# Designing a nanobody against a HicB family antitoxin

The target is a HicB family antitoxin from a type II toxin-antitoxin system of Bifidobacterium.

Target sequence: MKKLKKIKAICRRSDNWWAIEVPEIPGLYTQARRLDQVEDEVRDAARMLGVAPIEIQIDVRIDDDTRQMVDELFAKRTEARKAQEEASRLTRSAVVALRGKGLTVRDVEAMTGVSPQRVSALQHA

Starting nanobody, numbered sequentially along the chain: QVQLVESGGGLVQAGGSLRLSCAASGFTSSIKYFAWYRQAPGKEREWVAAIMVRPDLTKYADSVKGRFTISRDNAKNTVYLQMNSLKPEDTAVYYCYVWSKGYYWGQGTQVTVSA

In silico complex, binder last:
Amino acid sequence: MKKLKKIKAICRRSDNWWAIEVPEIPGLYTQARRLDQVEDEVRDAARMLGVAPIEIQIDVRIDDDTRQMVDELFAKRTEARKAQEEASRLTRSAVVALRGKGLTVRDVEAMTGVSPQRVSALQHA
Amino acid sequence: QVQLVESGGGLVQAGGSLRLSCAASGFTSSIKYFAWYRQAPGKEREWVAAIMVRPDLTKYADSVKGRFTISRDNAKNTVYLQMNSLKPEDTAVYYCYVWSKGYYWGQGTQVTVSA
Repeated sequence: MKKLKKIKAICRRSDNWWAIEVPEIPGLYTQARRLDQVEDEVRDAARMLGVAPIEIQIDVRIDDDTRQMVDELFAKRTEARKAQEEASRLTRSAVVALRGKGLTVRDVEAMTGVSPQRVSALQHA
Repeated sequence: QVQLVESGGGLVQAGGSLRLSCAASGFTSSIKYFAWYRQAPGKEREWVAAIMVRPDLTKYADSVKGRFTISRDNAKNTVYLQMNSLKPEDTAVYYCYVWSKGYYWGQGTQVTVSA
């Protein structure tokens, strides 16, 4: 069984199916009903051709407008996750700094919207 | 019972032509992919040509582009490989490969190209 580190499964919509091509394995063409089935179908087809891929990258090729919409969705989700992580860090830093200046937990709540219970938790974490 | 029967192999002089056939029978689901592979003595099996039903298109290995043509007859569930301008390097056992609900290999047919 020949091992390959990384291959790409190019998936194109054809009627109600995903047509799959793997350029790194000449002659590997297969099909799946759903994208979550693609990896298993590719590994099965590769095994019949004597190849064992280690990592399979799923590359979905659909019309450009829909692809751009999905890419933007994921980009925005990543931005939101990072922004939430940053806000959490800033909240902890702000609470610590304000308490260090002698403000009461109730004053910190008034300034930041963070509850007194959470202000205390963030100081003692 | 699923069966793939290759035919059309033989001995031919360099520059000659052969036409291989692979008749598929016993399939309960539509065939979505036909391919030809070949294996020369002491070498790994290599892909030669493919025809996909959906999307409907053909693909060829670089070593055979312009010389070989893959085609199919849906009414007969048969795939063909027209091999022109044959070279001694084309000598191999040629295998039919079919994907439908599963993956299937034929028994192979010998092609020998003499100098």

All structures and binding effects described here are predicted by computation, and none has been measured.

Mutant 1 is Y33V/Y103I. In the starting nanobody, Tyr33 of CDR1 hydrogen bonds to the backbone of target Gly27 and rests on Tyr29. Tyr103 of CDR3 hydrogen bonds to target Thr30 and lies against Asp44, Ala45 and Met48. The mutant is predicted to bind worse, so the starting design remains the current lead. No reliable pose emerges. Neither branched side chain can hydrogen bond, which may matter, but the two effects cannot be separated.

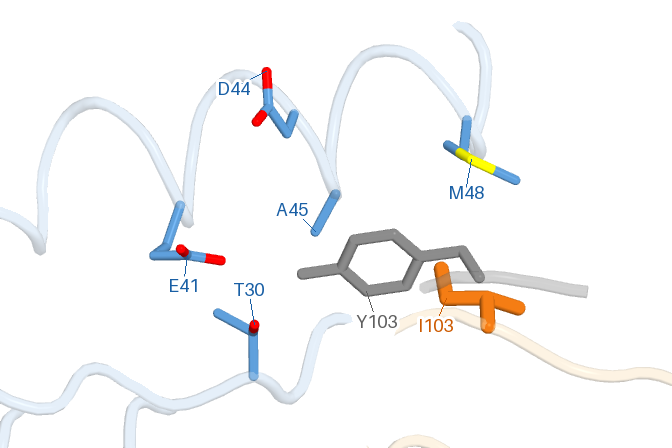
Y103I near target Thr30, Asp44, Ala45 and Met48, with the old side chain in gray, the new one in orange and target residues in blue. These views use one predicted model apiece and draw its polar contacts as dashes; a bond that most other predictions lack is treated as absent in the text.

Mutant 2, Y33E/Y103I, replaces the same tyrosines, the first touching target Gly27 and Tyr29 and the second Thr30, Asp44, Ala45 and Met48. It comes out behind in the prediction, again with an uncertain placement. Glutamate may be a poor partner for an aromatic ring, although the shared Ile103 could account for both results.

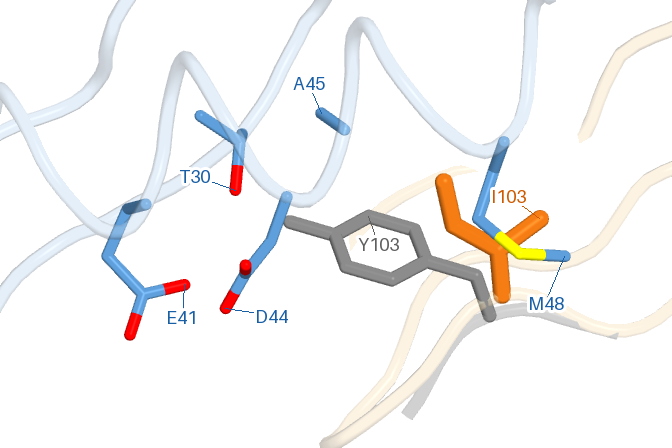
Y103I, overlaid on the earlier design's pose, near target Thr30, Asp44, Ala45 and Met48.

Mutant 3 combines R54L/P55E/Y97F. In CDR2, Arg54 touches target Asp15 and Pro55 grazes Ser14 and Ala19, while Tyr97 of CDR3 meets target Leu49. The combination is expected to reduce affinity. Its contacts are too uncertain to read, but trading a positive charge for a negative one near the target's Asp15 is a plausible cost.

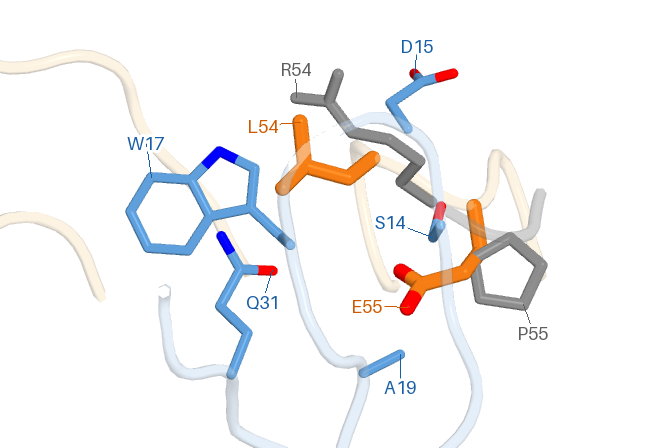
R54L and P55E with target Ser14, Asp15, Trp17, Ala19 and Gln31.

Mutant 4 is M52L/W99R. Met52 of CDR2 sits against target Tyr29, and Trp99 of CDR3 covers target Thr30 and Gln31. This design is expected to be a stronger binder and becomes the current lead. Leu52 keeps the Tyr29 contact, while Arg99 hydrogen bonds to Thr30 and forms a salt bridge with target Glu41. Binder Pro55 settles against target Ser14, and binder Tyr97 leaves target Leu49. Arginine's long, charged side chain probably suits this polar patch better than tryptophan, though Leu52 may share the credit.

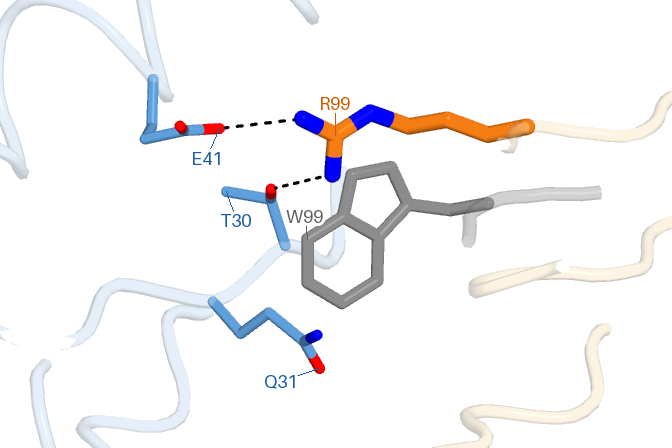
W99R beside target Thr30, Gln31 and Glu41.

Mutant 5 carries R54K alone. In the current lead, Arg54 lies against target Trp17 and Gln31. The substitution is expected to enhance affinity and is carried forward. Lys54 stays on Trp17 and makes a backbone hydrogen bond with Gln31. Elsewhere, binder Lys32, Leu52 and Tyr97 pick up target Gln31, Thr30 and Leu49, respectively. Lysine retains the charge with a smaller tip, which may let the loop seat more closely.

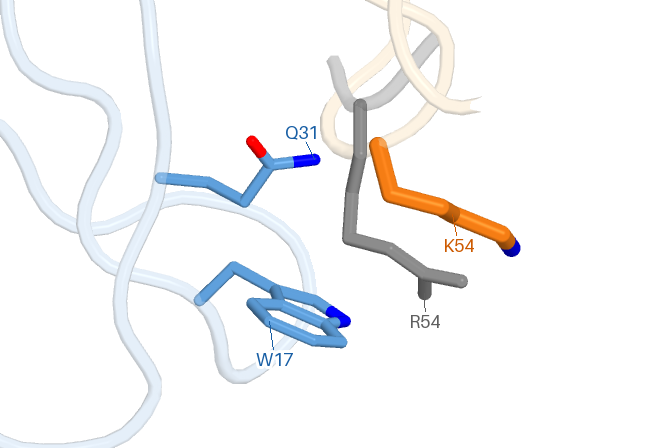
R54K beside target Trp17 and Gln31.

Mutant 6 is P55T/K59V/Y103V. Pro55 touches target Ser14 and Ala19, Lys59 of CDR2 leans on target Tyr29, and Tyr103 now meets target Ala45 and Met48. The mutant is predicted to bind much worse, and no dependable pose is found. Valine may be too short to reach Tyr29 from position 59, but any of the three substitutions could be responsible.

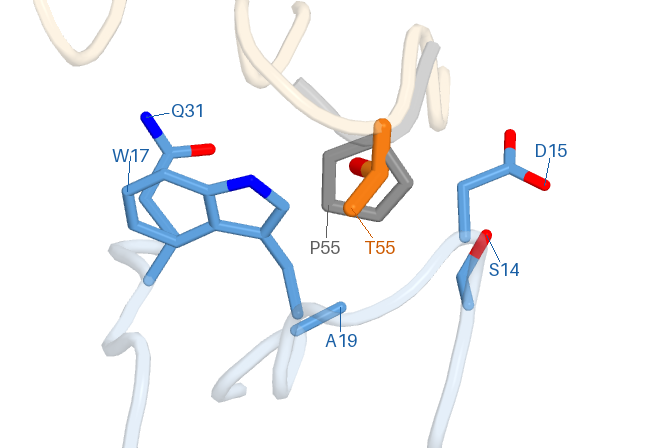
P55T near target Ser14, Asp15, Trp17 and Ala19.

Mutant 7 pairs Y33W/P55V. Tyr33 bonds to the backbone of target Gly27 and touches Tyr29, while Pro55 contacts target Ser14 and Ala19. The pair comes out far behind in the prediction and cannot be placed with confidence. Tryptophan is aromatic but bulkier than tyrosine and lacks its hydroxyl, so it may fit poorly at Gly27. Valine's part is unresolved.

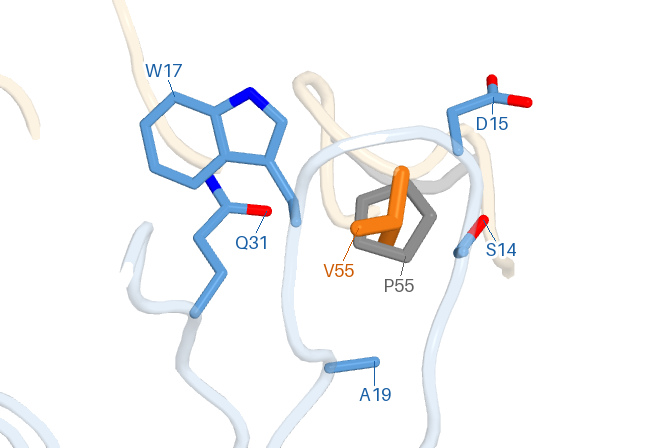
P55V near target Ser14, Asp15, Trp17 and Ala19.

Mutant 8 brings together L52V/K59Y/Y103A. Leu52 touches target Thr30, Lys59 touches target Tyr29, and Tyr103 rests on target Ala45 and Met48. It comes out ahead in the prediction and becomes the current lead. Val52 meets Tyr29 and Gln31, Tyr59 lies against Tyr29, and Ala103 retains Met48. Binder Arg99 gives up its salt bridge with target Glu41 but gains a hydrogen bond to the Tyr29 backbone and contacts with Ala45 and Met48. Binder Lys32 and Tyr37 lose target Gln31 and Leu49, respectively. Shrinking residue 103 may make room for the arginine, and Tyr59 offers a ring for aromatic packing, but no substitution can be credited individually.

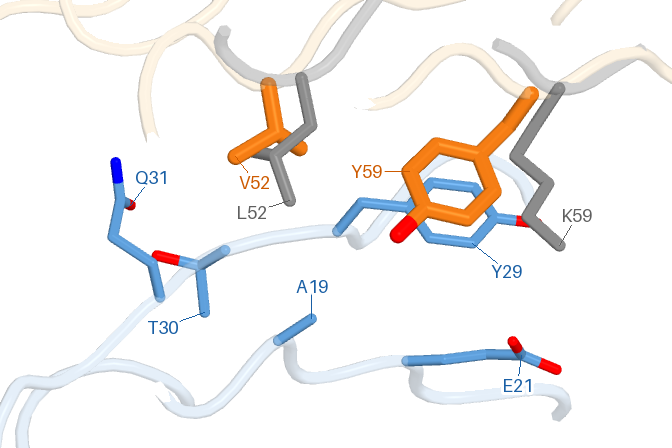
L52V and K59Y around target Tyr29, Thr30 and Gln31.

Mutant 9 is Y33R/Y59F/Y97H. Tyr33 bonds to the backbone of target Gly27, both it and Tyr59 touch target Tyr29, and Tyr97 meets target Leu49. A much weaker binder is expected. Arg33 preserves the Gly27 bond but loses Tyr29, while Phe59 and His97 keep their predecessors' partners. Binder Arg99 trades its bond to the Tyr29 backbone for the salt bridge with target Glu41. A looser hold on Tyr29 is one likely cause, and the more polar histidine may also suit Leu49 less well.

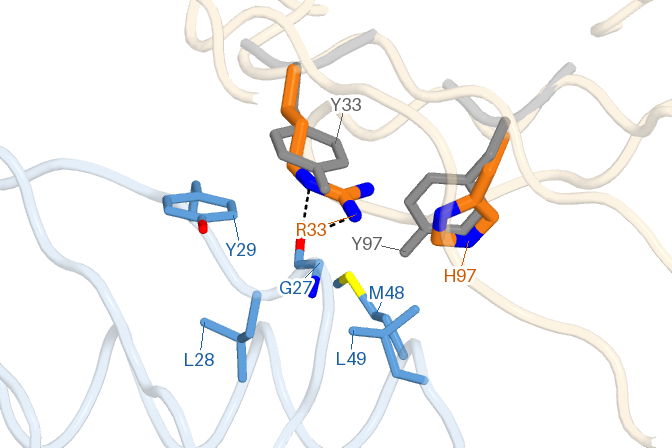
Y33R and Y97H with target Gly27, Tyr29, Met48 and Leu49.

Mutant 10 combines K32V/R99H. Lys32 of CDR1 only brushes target Gln31 and Glu41. Arg99 hydrogen bonds to target Thr30 and the Tyr29 backbone and lies along Ala45 and Met48. The pair is expected to reduce affinity sharply. His99 keeps Ala45 and Met48 but makes neither hydrogen bond. Val32 gains Thr30 and Gln31, binder Ala50 gains Tyr29, and binder Val52 loses Gln31. Histidine is probably too short to stand in for arginine, though Val32 may contribute to the loss.

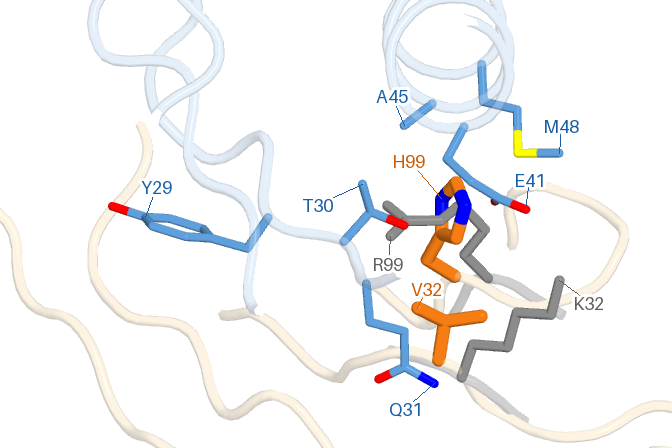
R99H and K32V with target Tyr29, Thr30, Gln31, Glu41, Ala45 and Met48.

Mutant 11 is P55T/L57Y/R99Y. Pro55 rests on target Ser14, Trp17 and Ala19, and Leu57 of CDR2 skims Ser14 and Ala19. Arg99 bonds to target Tyr29 and Thr30 and touches Ala45 and Met48. Binding is predicted to be far worse, with no trustworthy pose. Losing the arginine is a reasonable suspect, but the CDR2 substitutions cloud the comparison.

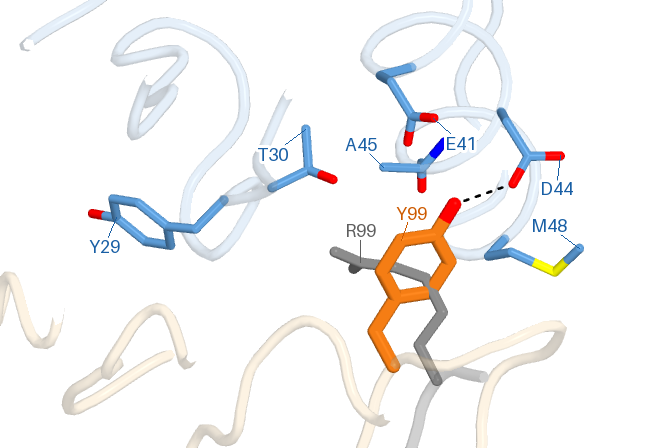
R99Y near target Tyr29, Thr30, Asp44, Ala45 and Met48.

Mutant 12 isolates R99Y, replacing the residue that links target Tyr29 and Thr30, on a strand, with Ala45 and Met48, on a helix. It is expected to be a much weaker binder. Tyr99 keeps the helix contacts and hydrogen bonds to target Asp44 and the Ala45 backbone, while binder Lys32 forms a salt bridge with target Glu41. The bonds to the strand are gone, however. This suggests that where a hydrogen bond lands matters here, although the lost positive charge may count too.

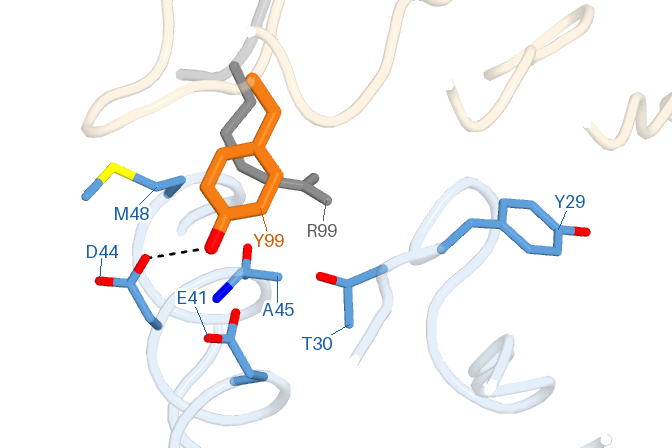
R99Y with target Tyr29, Thr30, Glu41, Asp44, Ala45 and Met48.

Mutant 13 is L57Y/R99Y. Leu57 has only a glancing contact with target Ser14 and Ala19, while Arg99 spans target Tyr29, Thr30, Ala45 and Met48. The prediction puts this mutant far behind. Tyr57 meets Ser14 and Ala19 more fully, and Tyr99 and Lys32 behave as in mutant 12. Binder Ala50 and Tyr59 gain target Tyr29 and Glu21, respectively, while binder Val52 loses target Gln31. The extra packing apparently cannot make up for the arginine.

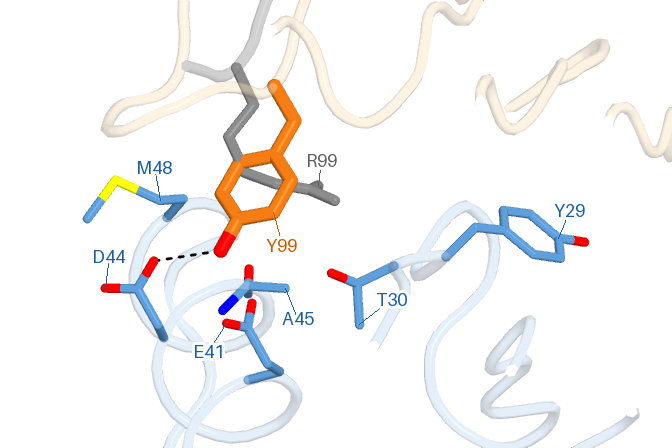
R99Y among target Tyr29, Thr30, Asp44, Ala45 and Met48.

Mutant 14 carries P55T/Y59K/K101S. Pro55 contacts target Ser14, Trp17 and Ala19, Tyr59 lies on target Tyr29, and Lys101 of CDR3 just reaches target Met48. It is predicted to bind much worse. Thr55 loses Trp17, Lys59 still touches Tyr29, Ser101 remains marginal, and binder Lys54 adds packing against target Gln31. These modest shifts do not explain so large a drop, though lysine may cover Tyr29 less well than a ring does.

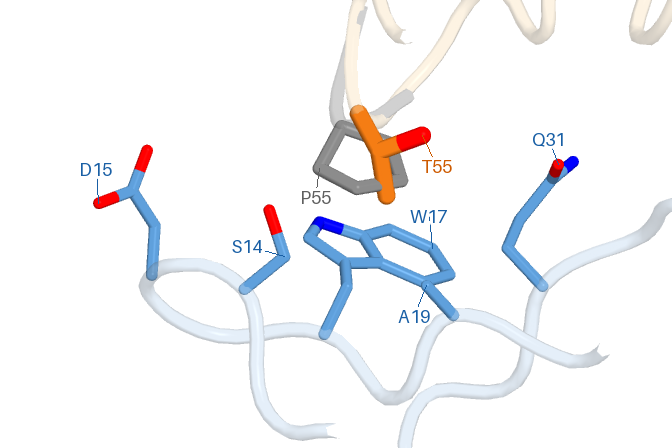
P55T with target Ser14, Trp17, Ala19 and Gln31.

Mutant 15 is Y33S/P55T. Tyr33 engages target Gly27 and Tyr29, and Pro55 sits on target Ser14, Trp17 and Ala19. These substitutions are expected to reduce affinity. Ser33 loses the Gly27 bond and the ring packing, and bonds instead to the Tyr29 backbone, which binder Arg99 releases. Thr55 keeps proline's partners and adds a backbone hydrogen bond with Ser14, while binder Lys32 gains target Gln31 and a salt bridge with Glu41. The likelier cost is at position 33, where serine has little surface to offer.

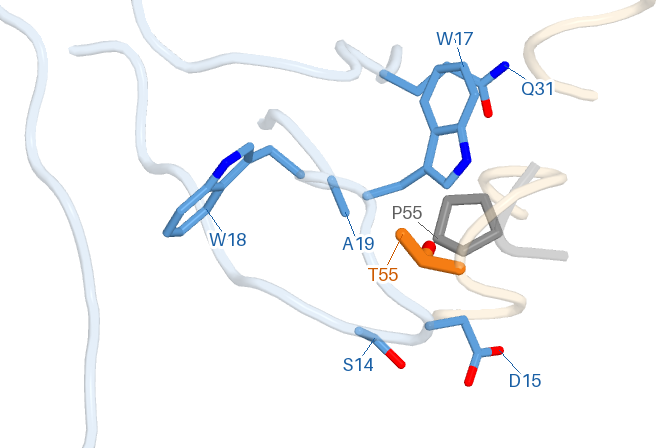
P55T beside target Ser14, Trp17 and Ala19.

Mutant 16 pairs S30P/R99Y. Binder Ser30, in CDR1, has no lasting contact with the target, whereas Arg99 bonds to target Tyr29 and Thr30 and touches Ala45 and Met48. The mutant is expected to be a weaker binder. Pro30 also stays clear of the target. Tyr99 bonds to target Asp44 and keeps Ala45 and Met48, and binder Lys32 again pairs with target Glu41. The missing bonds to the strand probably explain the loss, but the contacts do not show why it is milder than with R99Y alone.

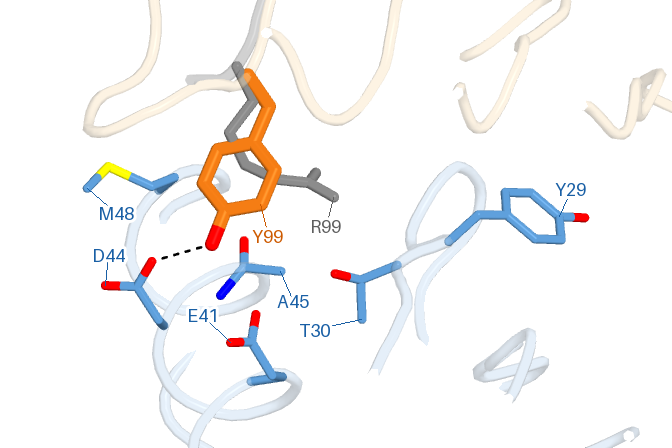
R99Y near target Tyr29, Thr30, Glu41, Asp44, Ala45 and Met48.

Mutant 17 tests P55T by itself, at the proline that rests on target Ser14, Trp17 and Ala19. Predicted affinity is about unchanged, and the current lead is kept. Thr55 loses Trp17, while binder Lys32 forms a salt bridge with target Glu41, and binder Val52 and Lys54 gain packing on target Thr30 and Gln31, respectively. Threonine seems tolerated, so the losses in mutants 6, 11, 14 and 15 probably arise from the accompanying substitutions or their combination with it.

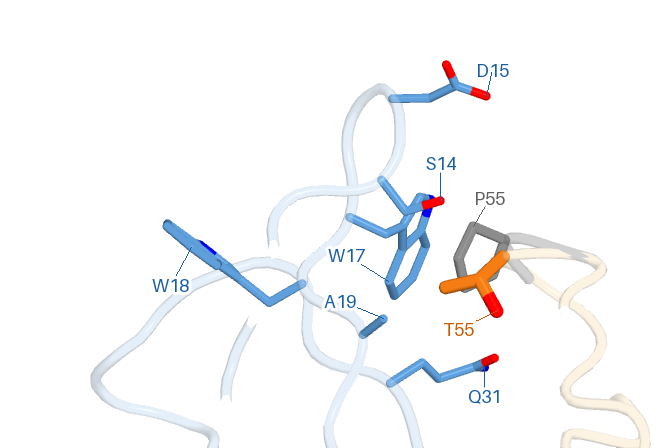
P55T among target Ser14, Asp15, Trp17, Ala19 and Gln31.

The best design overall is mutant 8, which differs from the start by M52V/R54K/K59Y/W99R/Y103A. It is predicted to bind far better than the starting nanobody, and its interface is modelled with confidence.

Final sequence: QVQLVESGGGLVQAGGSLRLSCAASGFTSSIKYFAWYRQAPGKEREWVAAIVVKPDLTYYADSVKGRFTISRDNAKNTVYLQMNSLKPEDTAVYYCYVRSKGAYWGQGTQVTVSA

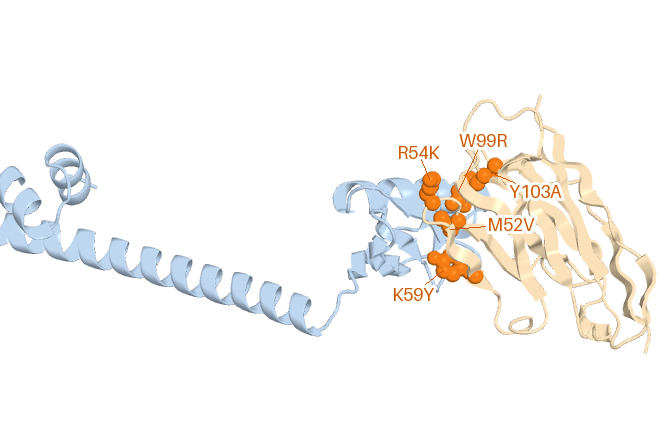
The final complex, with the target in pale blue, the binder in pale orange and the side chains that differ from the start as orange spheres.

The predictions favor a binder that surrounds target Tyr29 and bonds to the backbone nearby. Binder Tyr33 does both, with its ring against Tyr29 and a hydrogen bond to Gly27. Every mutant that replaces it comes out behind, though always with other substitutions present. Compact Val52, aromatic Tyr59 and framework Trp47 complete the packing around Tyr29, with Trp47 also covering target Pro26 and Gly27.

At binder position 99, the predictions favor arginine, which can hydrogen bond to target Tyr29 and Thr30 while lying along Ala45 and Met48. Alanine at 103 may leave it the necessary room, and Tyr97 covers target Leu49. In CDR2, lysine is preferred to arginine at 54, beside target Trp17 and Gln31, and either proline or threonine serves at 55, against target Ser14 and Ala19.

The predictions argue against tyrosine at binder position 99 and, less directly, against histidine there or replacing Tyr33. Isoleucine and valine at 103 appear only in mutants predicted to bind worse, but neither is tested alone. A salt bridge to target Glu41 is no reason to accept a design, since it recurs in mutants that come out behind and is absent from the final one. The hydrogen bonds to target Gly27, Tyr29 and Thr30 appear more worth protecting.